Designing a minibinder against a DUF2750 domain-containing protein

This site on a DUF2750 domain-containing protein mixes two kinds of chemistry. Exposed phenylalanines and leucines offer greasy surface to bury, while nearby acidic side chains are costly to shield from water without a partner. A 72-residue minibinder has to deal with both. The structures and binding outcomes here all come from computation, not measurement.

The target sequence is: MKINIQEIENVSKLNPFDRYNYFIKKLADFEIFYTLKNENDNYVISELENHQLFPIWNFKEFAELCLIDEWKNYKITELSLDDFQDEIIDLISNENYLLNVFPVGLKTGFVVDLEEFIHDLKEELDKY

The starting binder is: MASEEQQEALREALLALAQKGDPVEMNRVFRRFAAEDGPEGLKDVFNEVYEEYTDERSPRSFGSLADDLRRQ

Here is the predicted structure of the unmutated complex.
């Protein structure tokens, strides 16, 4: 799945809440999202004060914008909604992670807990 | 559209939550205000306070927290 350069530039400039809404709509539509793994195949987690954040993007091109400095060697990993349901929900719940939705460069994205994220996703899926 | 009074009430609530370090509750409070008064006007207030909060409190947006977790 590819996204053109103009959309990348336009969407990347949106504020965090508008990027979150974009993410939810695209995830509901394409049922695929991206995160990062390190060279040991462990998921990469970031920090905001005392919170631990699991980053996610809707296209790999957006994740690539964040692969700078010490992050440049992390591996962009594609996941499905089935992977989310079967693996990621349990990971996030067991570790008490929050979701970091659609970070851009060095800027944190929209931080939401798992329950609220699932609610938003279900609400978007139910519009059809 | 939310009034200036509603926008200021939201800003004050969000600044208090940012001082506590509670971004999830900032999200929930924004949604409660938006549900009552519509998101118009409130979204700009939320994004302004939220971006300042995250920019000031993340030592690096994507630091190597995975390494920190292994040290525990």
């Amino acid at each position: 799945m590819k996204i053109n350069i103009q959309e990348i530039e336009n969407v990347s400039k949106l504020n965090p809440f508008d990027r979150y809404n974009y993410f939810i709509k695209k995830l509901a539509d394409f049922e695929i999202f991206y995160t990062l793994k390190n060279e040991n195949d462990n998921y990469v987690i970031s920090e905001l004060e005392n919170h631990q954040l699991f980053p996610i993007w809707n296209f790999k091109e957006f994740a690539e914008l964040c692969l700078i400095d010490e992050w440049k060697n992390y591996k962009i990993t594609e996941l499905s909604l089935d992977d989310f349901q079967d693996e990621i929900i349990d990971l996030i719940s067991n570790e008490n992670y929050l979701l970091n939705v659609f970070p851009v460069g060095l800027k944190t994205g929209f931080v939401v807990d798992l329950e609220e994220f699932i609610h938003d996703l279900k609400e978007e899926l139910d519009k059809y | 559209m939310a009034s200036e009074e509603q926008q200021e009430a939201l800003r004050e609530a969000l600044l208090a939550l940012a001082q506590k370090g509670d971004p999830v509750e900032m999200n929930r409070v924004f949604r409660r205000f938006a549900a009552e008064d519509g998101p118009e006007g409130l979204k700009d207030v939320f994004n302004e306070v939220y971006e300042e909060y995250t920019d000031e409190r993340s030592p690096r947006s994507f630091g190597s927290l995975a390494d920190d977790l292994r040290r525990q």

Binder Tyr50, in helix 3, lies against target Pro16 and Phe110 and hydrogen-bonds to the backbone of Gly109 and Val111. How does Y50D fare against the starting design? It is predicted to fare worse. No reliable pose emerges, perhaps because a short carboxylate can neither cover that surface nor donate a hydrogen bond.

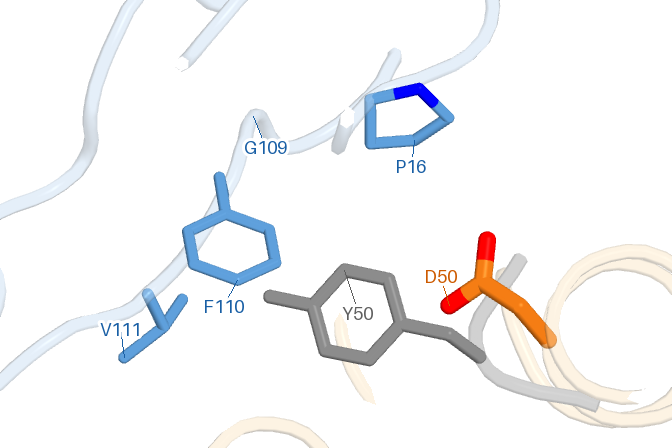
Y50D near target Pro16, Gly109, Phe110 and Val111, with the old side chain gray, the new one orange and target residues blue. Here and below, any dashes link polar atoms that lie close in one sampled model; the description keeps to bonds found in a majority of the models.

Imagine Y50E at that same tyrosine, with L69F at a helix 4 leucine that has no lasting target contact. How would affinity compare? Predicted affinity is roughly unchanged, so neither mutation is kept. The binder shifts, with Glu50 touching target Pro16 and Phe69 reaching target Val44. These contacts may offset the lost ring.

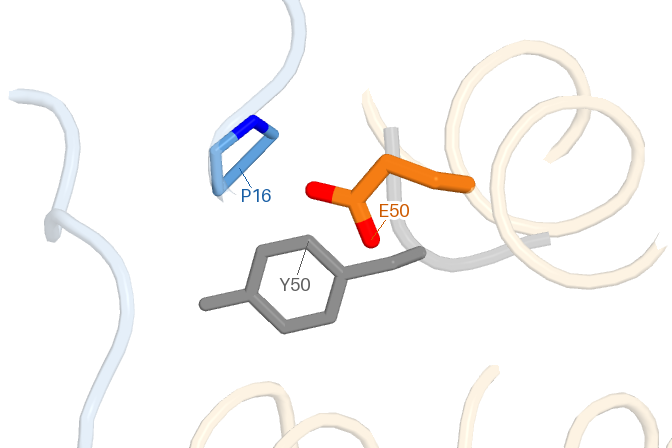
Y50E beside target Pro16.

Binder loop residue Gly63 only grazes target Ile45, and Leu69 is unengaged. How does G63W with L69N bind? It is predicted to bind about as well as the starting design. In a shifted pose, Trp63 meets target Leu36 and Trp71, while Asn69 finds no partner. Added contact need not bring a net gain.

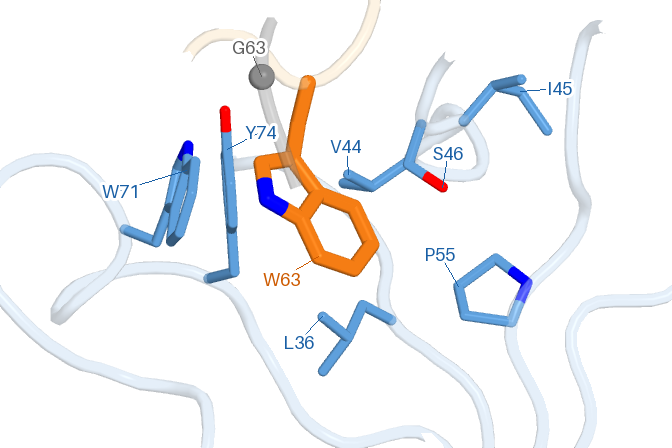
G63W near target Leu36, Ile45 and Trp71.

Binder Asp55, in helix 3, brushes target Lys107. Does D55W leave affinity intact? Yes, predicted affinity is about the same. Trp55 rests on target Leu106, possibly too exposed to add much.

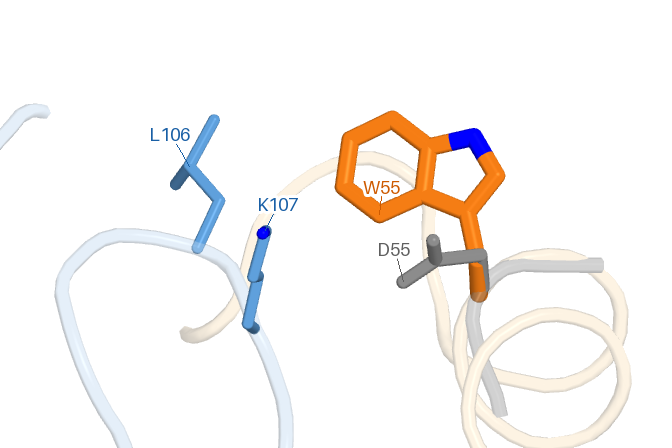
D55W beside target Leu106 and Lys107.

Binder Asn47, in helix 3, nestles against and hydrogen-bonds to target Asn15, while Ala66, in helix 4, skims target Ile45. Would N47H with A66V destabilise the complex? Yes, the model suggests so. It finds no dependable pose. Histidine may fit the amide partner poorly, though Val66 could also be responsible.

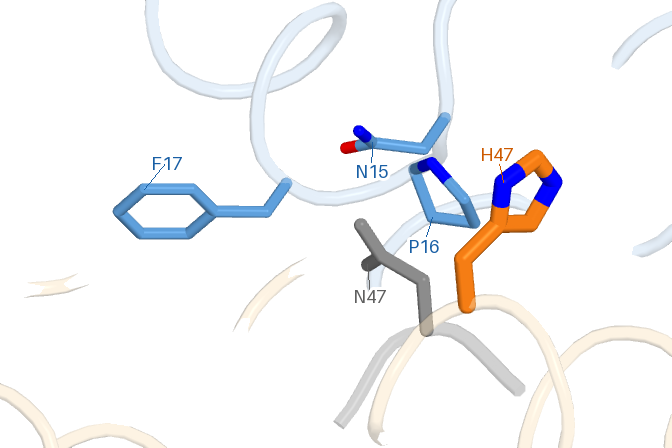
N47H near target Asn15, Pro16 and Phe17.

How does the binder fare with N47I at that asparagine, plus Y53K at a helix 3 tyrosine resting on target Leu48? It is predicted to fare worse. The pose is uncertain. Isoleucine cannot make the side-chain hydrogen bond and lysine puts charge near a leucine, so either could hurt.

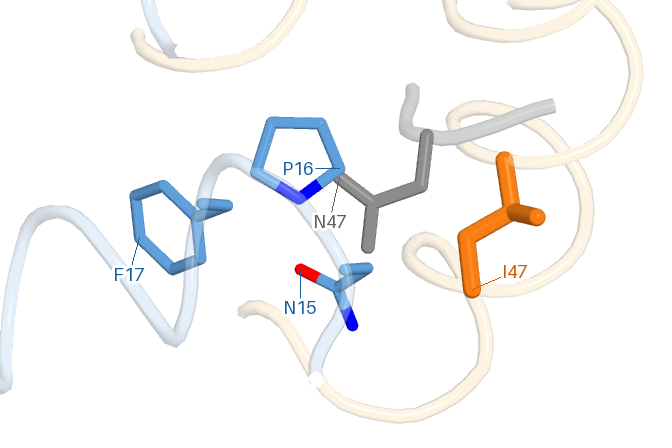
N47I near target Asn15, Pro16 and Phe17.

Suppose Y50V replaces the tyrosine over target Pro16 and Phe110, and S61I replaces a loop serine with no stable contact. How would affinity compare? Predicted affinity is lower. No convincing pose forms. Valine, like aspartate, may lack the reach of tyrosine or glutamate, but its effect is not separated from that of Ile61.

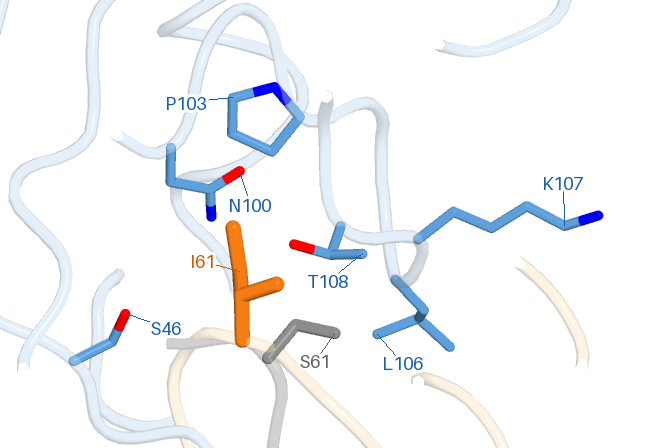
S61I near target Pro103, Leu106 and Thr108.

In the binder's loops, Gly21 makes a backbone hydrogen bond to target His51, and Phe62 leans on target Trp71. How does G21K with F62L bind? Predicted binding is about level with the starting design, which remains the best design so far. Lys21 forms a salt bridge with target Glu49 and Leu62 still touches the tryptophan, suggesting that this contact needs no aromatic ring.

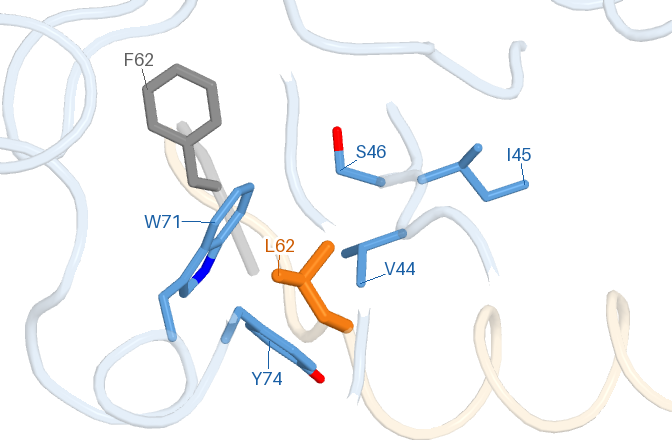
F62L near target Val44, Ile45 and Trp71.

Does F62R, at the same phenylalanine on target Trp71, leave affinity intact? Predicted affinity actually increases, making this the best design so far, and Arg62 is carried forward. It lies along target Glu47, forms a salt bridge with it, and hydrogen-bonds backbone to backbone with target Ile45. Pairing with the acid seems worth more than covering the tryptophan.

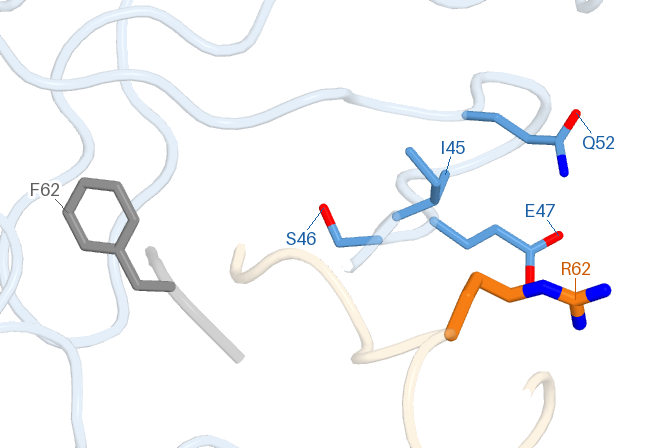
F62R near target Ile45, Ser46, Glu47 and Gln52.

Binder Arg31, in helix 2, lies against target Glu116 and forms salt bridges with it and Asp120. Would R31K destabilise the complex? Yes, it is predicted to. Lys31 keeps those interactions, although binder Glu51 and Thr54 lose contact with target Asn15 and Pro16, respectively. Arginine's broader charged group may hold the helix better.

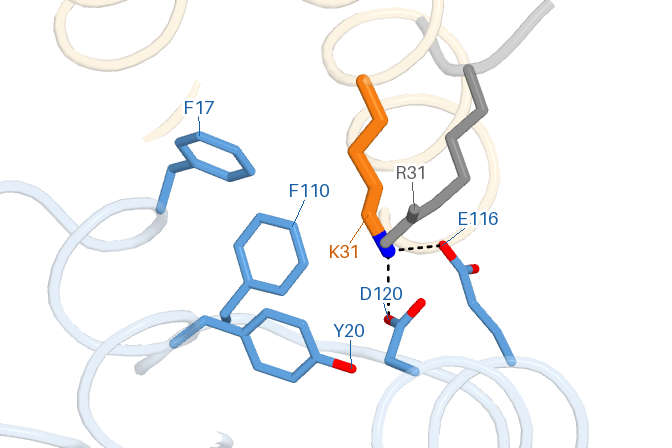
R31K near target Phe110, Glu116 and Asp120.

Binder Phe46, in helix 3, sits against target Phe17 and Phe110. How does F46L fare? It is predicted to fare far worse. There is no trustworthy pose, which suggests that greasiness cannot substitute for a flat ring here.

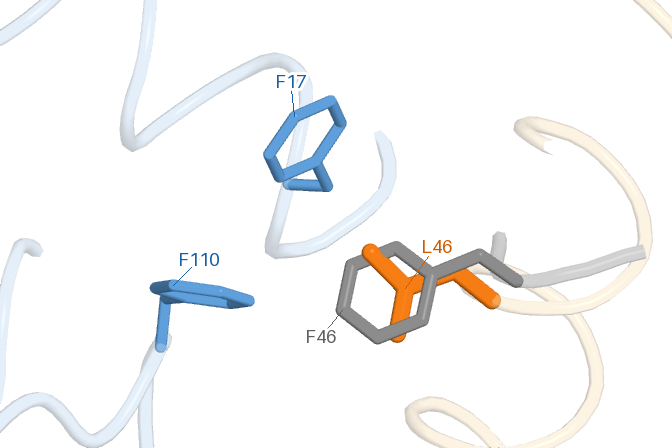
F46L beside target Phe17 and Phe110.

In the best design so far, binder loop residue Arg60 hydrogen-bonds backbone to backbone with target Glu47. How would affinity compare with R60M? Predicted affinity is lower. The binder moves, and Met60 settles among target Cys66, Trp71, Pro103 and Leu106. This packing apparently fails to repay the lost polar contacts, including binder Tyr53's hydrogen bond to target Glu49.

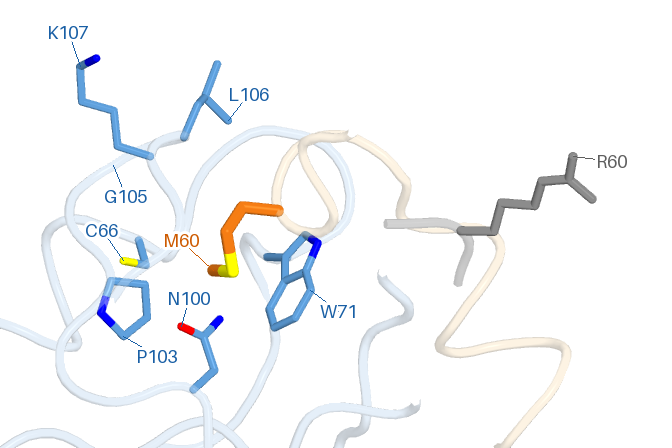
R60M among target Cys66, Trp71, Pro103 and Leu106.

Binder Phe30, in helix 2, presses on target Phe17. How does F30M bind? It is predicted to bind more weakly. Met30 reaches the same partner, but a flexible chain probably matches the ring less well.

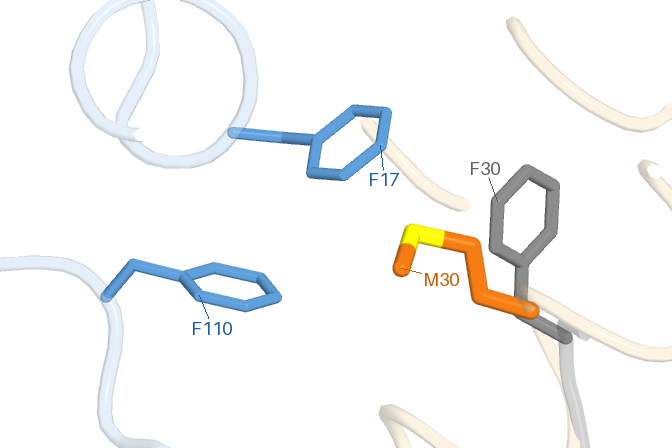
F30M beside target Phe17 and Phe110.

Now pair F30M, opposite target Phe17, with D68R at a helix 4 aspartate lacking a steady partner. Is affinity intact? No, predicted affinity drops sharply. Met30 loses its hold on the target and Arg68 only grazes target Glu47. The added mutation seems to compound the loss of the ring.

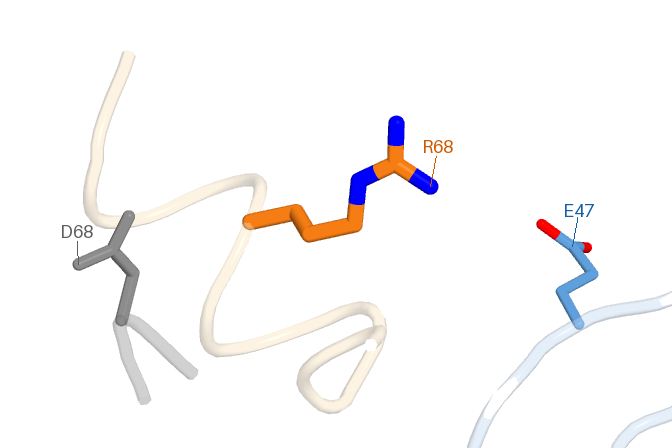
D68R beside target Glu47.

Would F46V, at the ring touching target Phe17 and Phe110, together with R60H, at the loop arginine bonded to target Glu47, destabilise the complex? Yes, severely, according to the prediction. No credible pose appears. Both positions suffered under single mutations, so both may contribute.

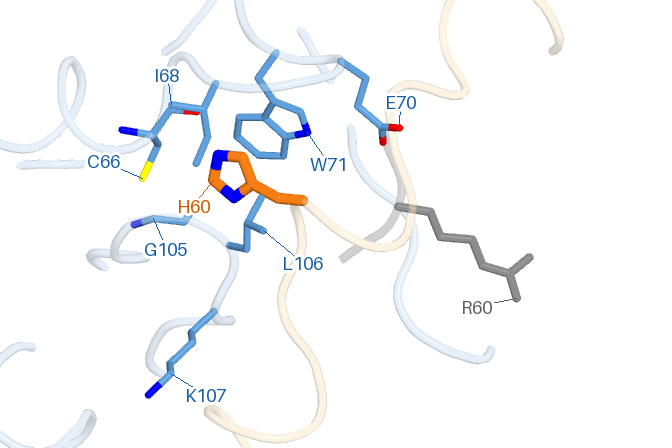
R60H near target Cys66, Glu70, Trp71 and Gly105.

Binder Gly21 bonds to target His51, and Arg62 pairs with target Glu47. How does G21Q with R62K fare? It is predicted to fare far worse. The pose is unresolved. Lysine may be a poor stand-in for arginine, but Gln21 cannot be ruled out as the cause.

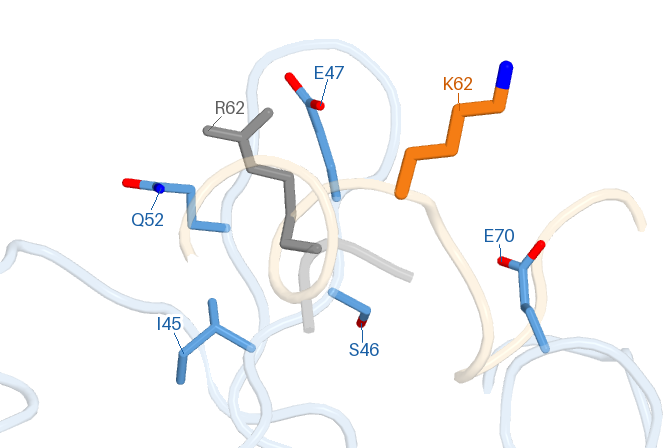
R62K near target Ile45, Glu47 and Gln52.

Binder Glu51, in helix 3, touches target Asn15 and Pro16, while binder Arg71, in helix 4, has no persistent contact. How would affinity compare with E51R and R71E? Predicted affinity is comparable, and neither is kept. Arg51 hydrogen-bonds to target Asn15 and the backbone of Lys13, but nears the like charge of target Lys107, so gains and costs may cancel. Glu71 stays unengaged.

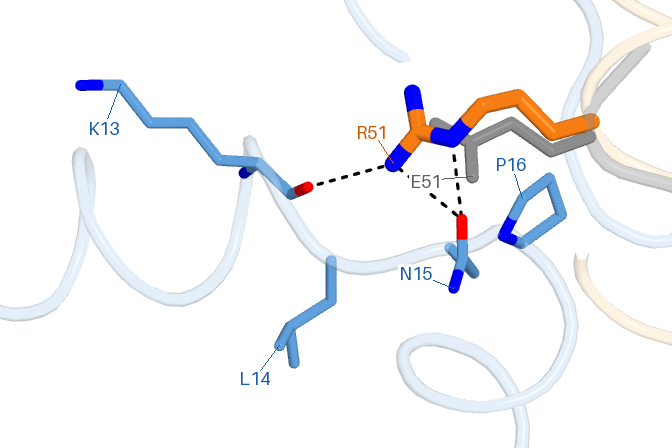
E51R near target Lys13, Asn15 and Pro16.

Take F46H at the ring against target Phe17 and Phe110, with R71S at the unengaged helix 4 arginine. How does this variant bind? It is predicted to bind far more tightly and becomes the best design so far, with both mutations kept. His46 touches only target Phe110, and Ser71 has no steady contact. The pose shifts, bringing binder Pro23 onto target Leu48, Val24 onto target Val112, and Arg28 into a salt bridge with target Glu116. A smaller flat ring may permit this reseating, but neither mutation is tested alone.

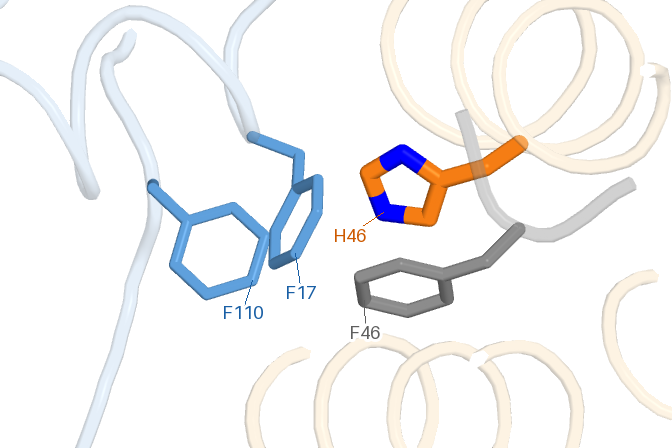
F46H beside target Phe17 and Phe110.

In this new background, binder Phe30 still rests on target Phe17. Does F30M leave affinity intact? No, predicted affinity falls steeply. Met30 keeps the contact, but the binder shifts and its Arg60 loses a salt bridge with target Glu70. The ring may help fix the whole binder's orientation.

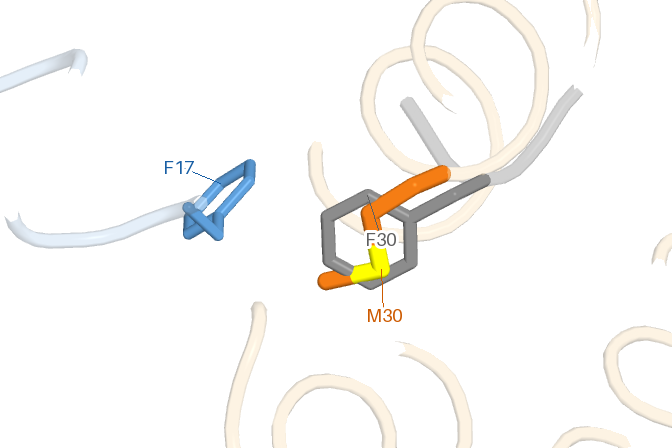
F30M beside target Phe17.

The best design overall carries F46H, F62R and R71S. It ranks far above the starting design, with a confidently predicted interface.

Its sequence is: MASEEQQEALREALLALAQKGDPVEMNRVFRRFAAEDGPEGLKDVHNEVYEEYTDERSPRSRGSLADDLRSQ

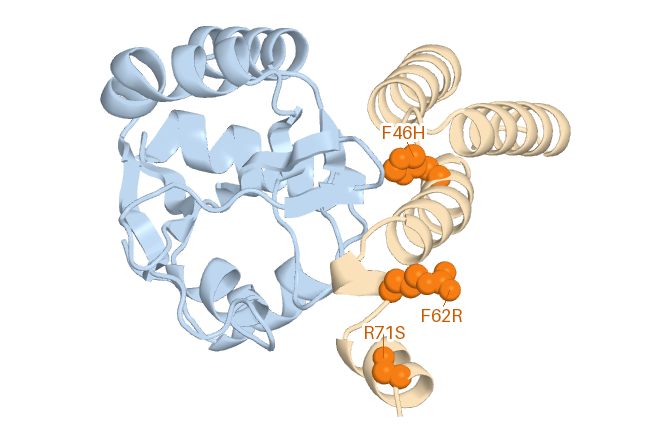
The final complex, with the target pale blue, the binder pale orange and side chains that differ from the start as orange spheres.

The predictions favor a binder that meets target Pro16, Phe17 and Phe110 with rings: phenylalanine at 30, a flat ring at 46 (histidine, alongside Ser71, does best), and tyrosine at 50, although glutamate passes there alongside Phe69. Binder Pro23, Val24, Tyr53 and Thr54 extend the packing over target Leu48, Leu98 and neighbouring valines, while Asn47 sits against target Asn15.

Around this patch, they favor positive charge facing the target's acids. Binder Arg28 and Arg31 serve target Asp113, Glu116 and Asp120 between them, while Lys43 pairs with target Asp18, Arg57 with Glu49, and Arg60 with Glu70. Arginine at 62 helps when introduced, though its salt bridge is not among the final interface's contacts.

The predictions weigh against methionine at 30 or 60, lysine at 31, aspartate at 50 and leucine at 46. Variants that replace Asn47 also lose, though always with another mutation present, and trials that add tryptophan at 55 or 63 bring no predicted gain.